# Side-chain replacements in a nanobody against S-protein homolog 4

The target is S-protein homolog 4 from *Arabidopsis thaliana*.

Target sequence: QVKPGSDLKWSTLKSVVTITNRLGDGSTLKLHCKSADDDLGLKILAPNGSWSFKFRPSIVPGVTLFFCHFTWPGQSKWFNIYDDDRDGVRMGIPCIYCIWDIGKYGPCRFSEIDDAFNICYDWNGNRRS

Starting nanobody, numbered sequentially: DVQLVESGGGLVQAGGSLRLSCAASGFTFSSYVMYWGRQAPGKGREWVSGISRSGDKTAYAKSVKGRFTISRDNAKNTLYLQMNNLKPEDTALYYCARYGSGIKPDDYWGQGTQVTVSS

All structures and binding outcomes described here are computed rather than measured.

## 1. V33P+Y99F

Once V33P+Y99F is introduced, the nanobody is predicted to bind far more weakly than the starting baseline. Originally, binder V33 in CDR1 grazes the target's S58–V63 loop, while Y99 in CDR3 hydrogen-bonds to target R56 and the P57 backbone. The variant cannot be placed reliably, leaving the cause unresolved.

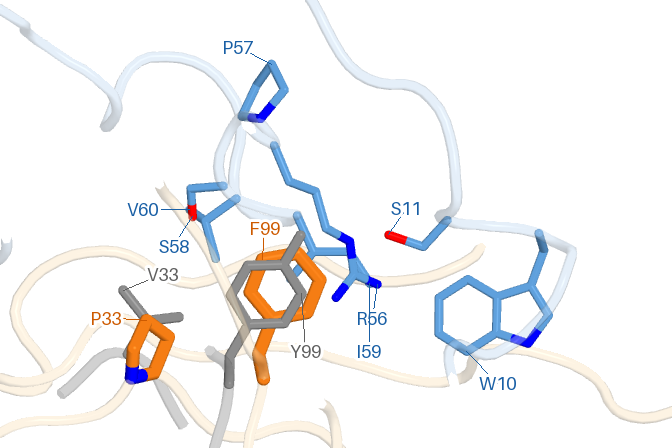
V33P+Y99F near target R56, P57 and V60, with old side chains gray, new ones orange and target residues blue. Here and below, any dashes link polar atoms that lie close in one sampled model; only those that persist from model to model count as bonds in the text.

## 2. S52N+Y99F

The predicted effect of S52N+Y99F on binding is neutral, and the baseline stands. In CDR2, N52 only brushes target V60 and V63, as serine does. Binder F99 loses the tyrosine's hydrogen bonds but still lies against target R56–I59, suggesting that the hydroxyl is dispensable and that proline may explain the preceding loss.

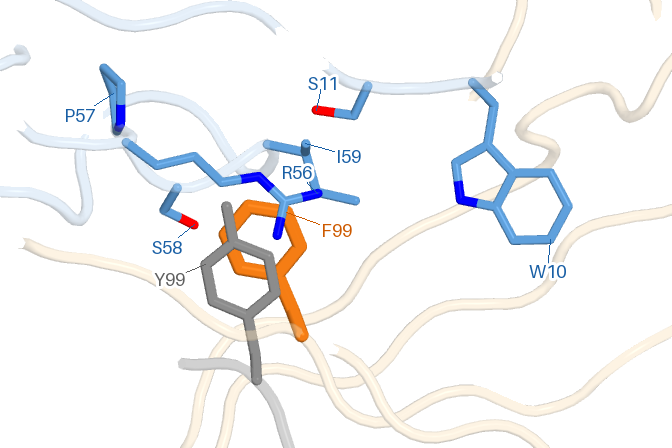
Y99F beside target R56, P57, S58 and I59.

## 3. K57Y

With K57Y, modelled binding deteriorates sharply. Binder K57 in CDR2 rests against target G62 and hydrogen-bonds to its backbone. A rigid ring may be unable to imitate this flexible side chain, although no dependable complex is available to show it.

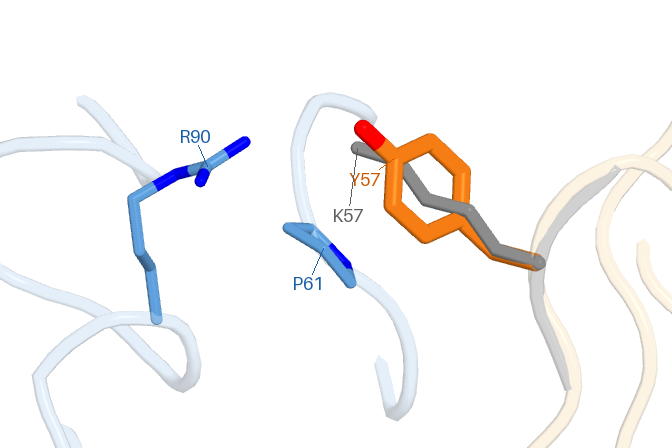
K57Y near target P61 and R90, with the old binder overlaid on the new pose.

## 4. D107Y

The interaction made by the D107Y variant loses much of its predicted strength. Binder D107 in CDR3 forms a salt bridge with target R56, which neutral tyrosine cannot replace. This may explain the loss, but the variant's placement is uncertain.

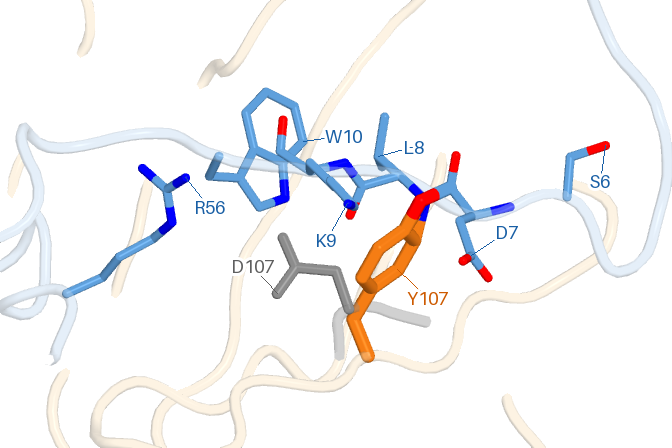
D107Y near target L8, W10 and R56.

## 5. V33L

V33L retains the baseline's predicted affinity and is not adopted. Where valine skims the target loop, the longer leucine rests against target S58. This additional contact brings no evident benefit.

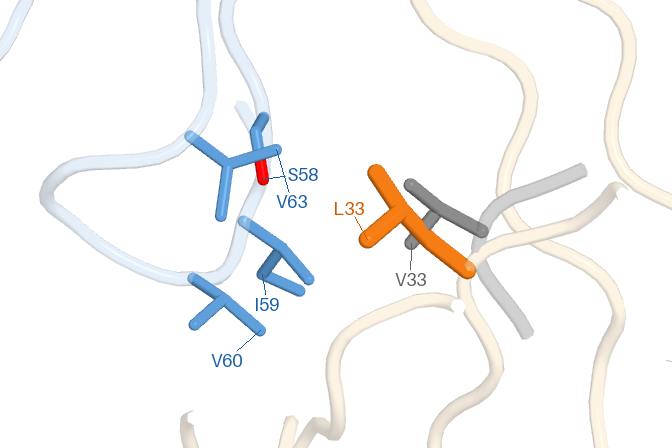
V33L beside target S58, I59, V60 and V63.

## 6. V33W+T58Y

Once V33W+T58Y is introduced, the nanobody becomes a much weaker predicted binder, with no reliable placement. Binder V33 and CDR2 residue T58 both lightly touch target V60 in the baseline. Large aromatics may crowd this loop, but neither replacement is tested alone.

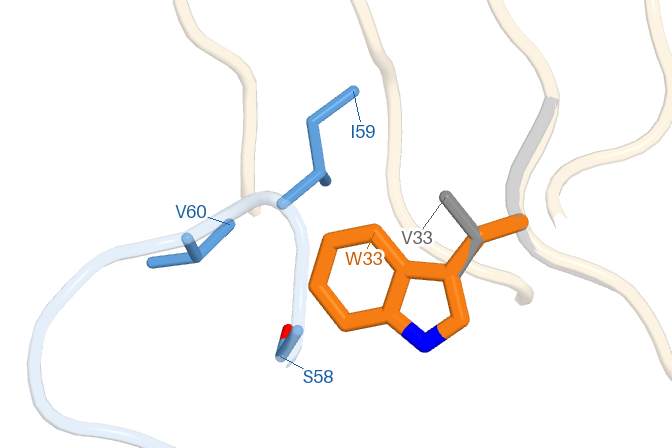
V33W near target S58–V60, with the old binder overlaid on the new pose.

## 7. S101R

The effect of S101R on computed binding is a large reduction. Binder S101 in CDR3 hydrogen-bonds to target D37. Arginine might seem suited to an acidic neighbour, yet no trustworthy complex emerges, perhaps because its bulk outweighs the favorable charge.

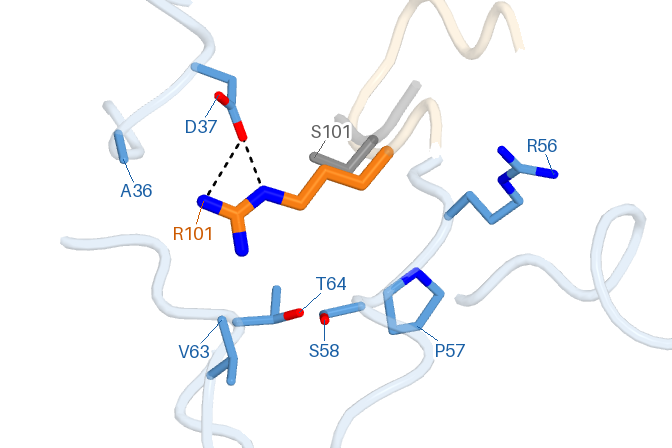
S101R near target D37, R56 and T64.

## 8. V33T+Y99E+P105D

With V33T+Y99E+P105D, predicted binding improves, making this variant the baseline. Binder T33 meets target V60 more closely. E99 trades the tyrosine's contacts with target R56 and P57 for hydrogen bonds to S58 and the I59 backbone, a natural role for a carboxylate. In CDR3, D105 replaces proline's packing against target R56 with salt bridges to K14 and R56. Meanwhile, binder D107 loses its salt bridge and S101 its bond to target D37. No single replacement can be credited.

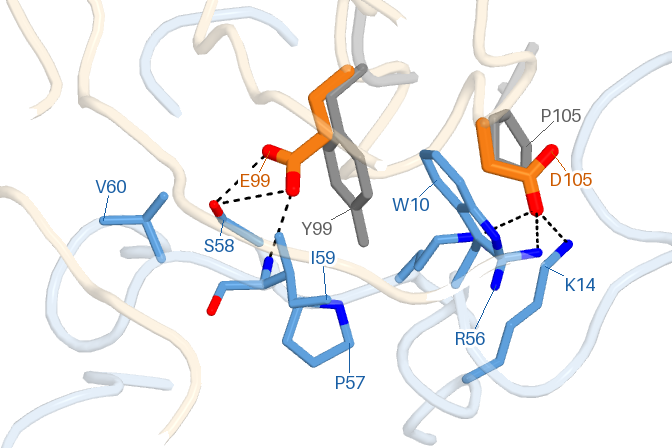
Y99E+P105D near target K14, R56, S58 and I59.

## 9. G102S+D105P

The G102S+D105P interaction gains predicted strength, and both replacements are carried forward. In CDR3, S102 keeps glycine's backbone pairing with target R56, adds hydrogen bonds to that backbone and D38, and touches F66. Restored P105 gives up the aspartate's salt bridges to lie against target R56, while binder D107 regains its bridge. A charge at position 105 therefore appears unnecessary.

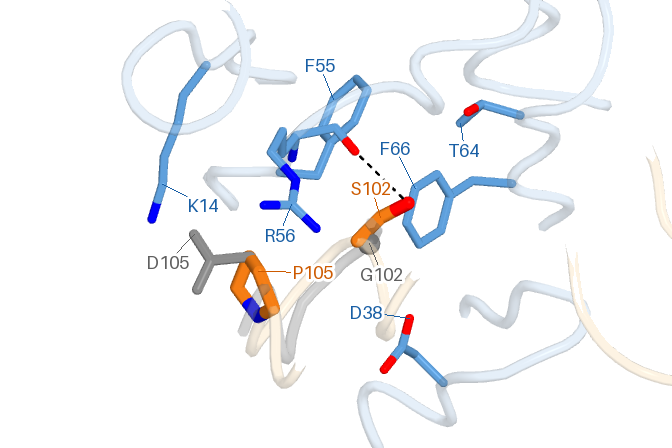
G102S+D105P near target K14, D38, R56 and F66.

## 10. S52Y+E99M

Predicted affinity is diminished by S52Y+E99M. Binder Y52 gains contact with target V63, and M99 meets target W10 and S58, but the glutamate's hydrogen bonds disappear and the nanobody shifts. The added packing apparently fails to compensate.

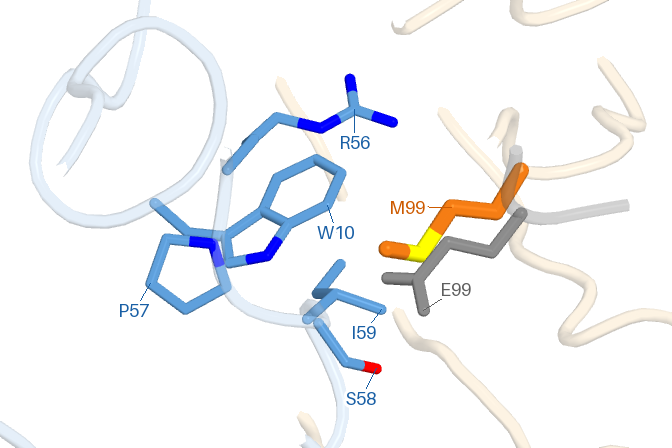
E99M beside target W10, S58 and I59.

## 11. E99W

Once E99W is introduced, the nanobody is expected to bind more weakly. Tryptophan spreads across target S11 and R56–I59 without the glutamate's bonds to S58 and the I59 backbone. This single replacement suggests that those polar contacts matter more than broad coverage.

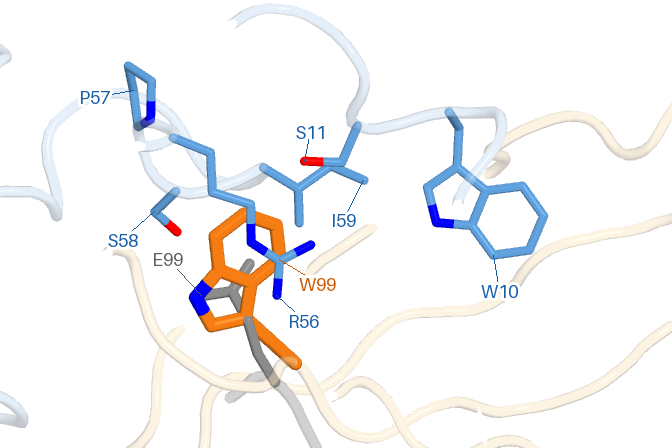
E99W beside target S11 and R56–I59.

## 12. S52W+T58V+S102D

The effect of S52W+T58V+S102D on modelled binding is a reduction. Binder W52 leans on target V63, while V58 remains peripheral. D102 keeps the bonds made by its own backbone but brings negative charge close to target D37 and D38. Repulsion is plausible, although the other replacements may contribute.

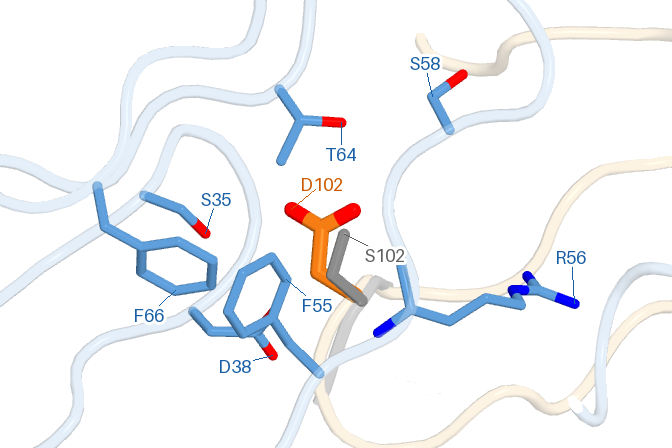
S102D near target D38, R56 and F66.

## 13. G100Y+S101V

With G100Y+S101V in CDR3, predicted binding deteriorates greatly. Whereas glycine only brushes target R56, Y100 engages target D37. V101 loses the serine's hydrogen bond to target D38 and instead contacts D37, S58 and T64. Binder R53 also loses its salt bridge to target D37, so the new contacts seem to displace more useful ones.

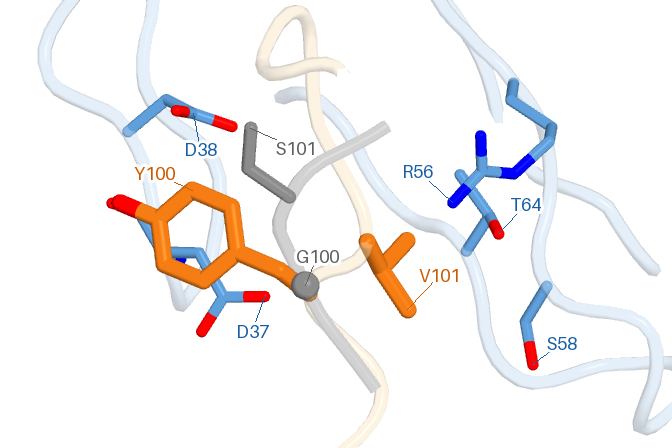
G100Y+S101V near target D37, D38 and T64, with the old binder overlaid on the new pose.

## 14. R53A

The R53A interaction loses computed strength against the baseline. Alanine removes the salt bridge from CDR2 to target D37 and makes no lasting contact of its own. The bridge from binder D107 to target R56 also disappears. Charge pairing with the acidic loop thus appears useful.

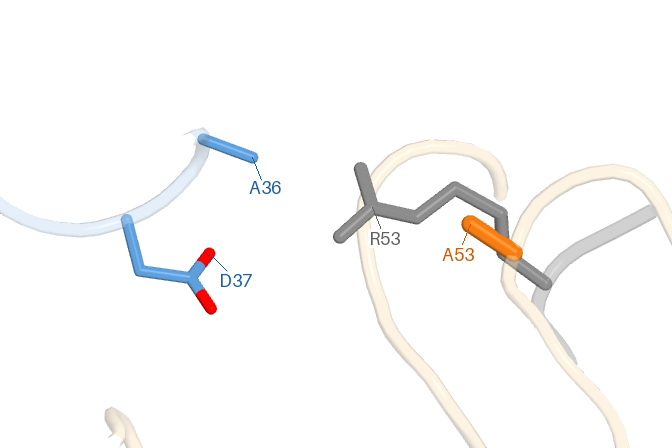
R53A near target A36 and D37.

## 15. Y35M

Predicted affinity is slightly improved by Y35M, which joins the baseline. In CDR1, methionine preserves the tyrosine's contact with target W10 and also reaches I59. Its flexible, nonpolar chain may fit these hydrophobic residues a little better.

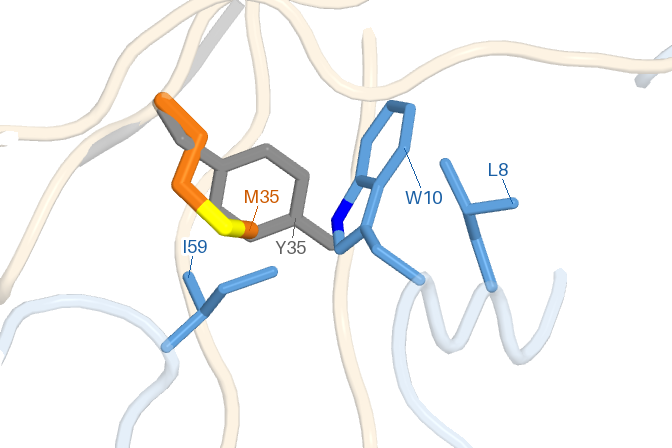
Y35M beside target L8, W10 and I59.

## 16. I103V+P105A

Once I103V+P105A is introduced, predicted binding is neither tighter nor weaker, and the baseline stands. In CDR3, V103 keeps contact with target D38 but loses isoleucine's reach to L40, F55 and F66. A105 touches target K9 as well as R56. The nanobody shifts, and new bonds from framework R45 to target G5 and S6 may offset the lost packing.

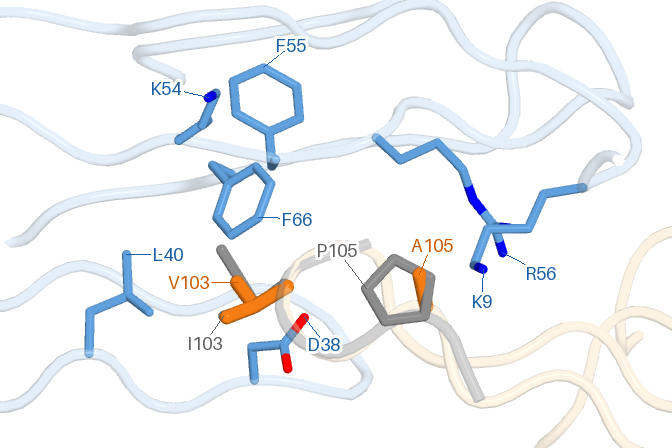
I103V+P105A near target K9, D38, L40 and R56.

## 17. S52V

The effect of S52V is a reduction in predicted binding. Like serine, valine only grazes target V60 and V63, so local contacts do not explain the result. The nanobody moves, however, separating binder M35 and W47 from target W10 and breaking binder R53's salt bridge.

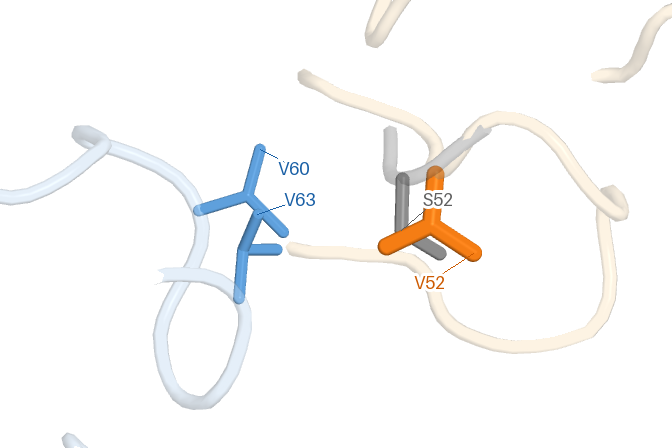
S52V beside target V60 and V63.

## 18. E99S+D106Y

With E99S+D106Y, expected binding deteriorates severely. Binder S99 loses the glutamate's bonds to target S58 and I59, probably because it is too short. In CDR3, Y106 touches target S6, whereas aspartate has no stable partner. Binder T33 and M35 also lose contact with target V60 and I59, respectively. Either replacement could contribute.

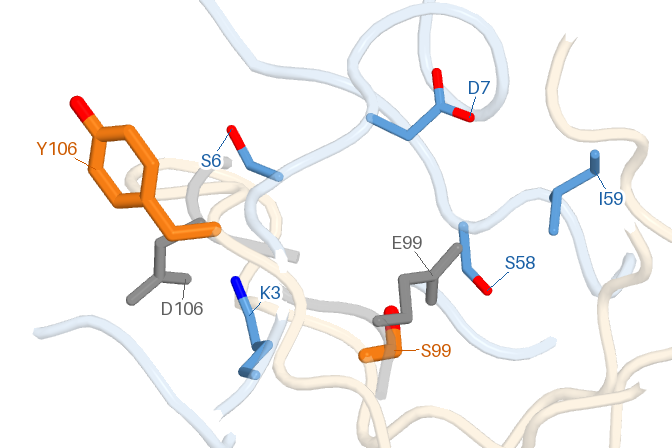
E99S+D106Y near target S6, S58 and I59.

## The resulting design and the target's preferences

The best design carries V33T+Y35M+Y99E+G102S. Its interface is modelled with confidence, and its predicted binding is far better than that of the starting nanobody.

Final sequence: DVQLVESGGGLVQAGGSLRLSCAASGFTFSSYTMMWGRQAPGKGREWVSGISRSGDKTAYAKSVKGRFTISRDNAKNTLYLQMNNLKPEDTALYYCAREGSSIKPDDYWGQGTQVTVSS

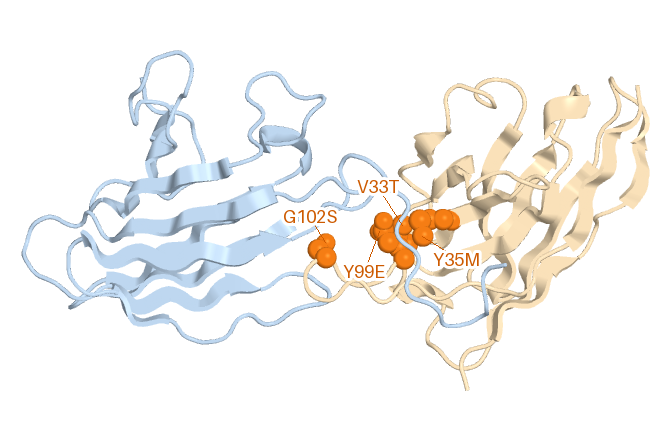
The final complex, with the target pale blue, the binder pale orange and side chains differing from the start as orange spheres.

The predictions favor a CDR3 that hydrogen-bonds to the target's loops: glutamate at 99 for target S58 and the I59 backbone, and small, neutral serines at 101 and 102 for target D38 and the R56 backbone. They also favor positive side chains in CDR2, where R53 and K57 pair with target D37 and D85, respectively, in the final model.

Hydrophobic contacts complete the modelled interface. Binder M35 and W47 meet target W10 and I59, T33 meets target V60, and Y108 and W109 cover the target's N-terminal segment. Binder I103 reaches target L40, F55 and F66, although smaller nonpolar residues at 103 and 105 are tolerated together.

The predictions disfavor valine at binder position 52, alanine at 53, tyrosine at 57 or 107, tryptophan at 99 and arginine at 101. With less certainty, because the replacements occur in combination, they also discourage proline or tryptophan at 33, aromatics at 52 or 100, and negative charge at 102 beside the target's acidic loop.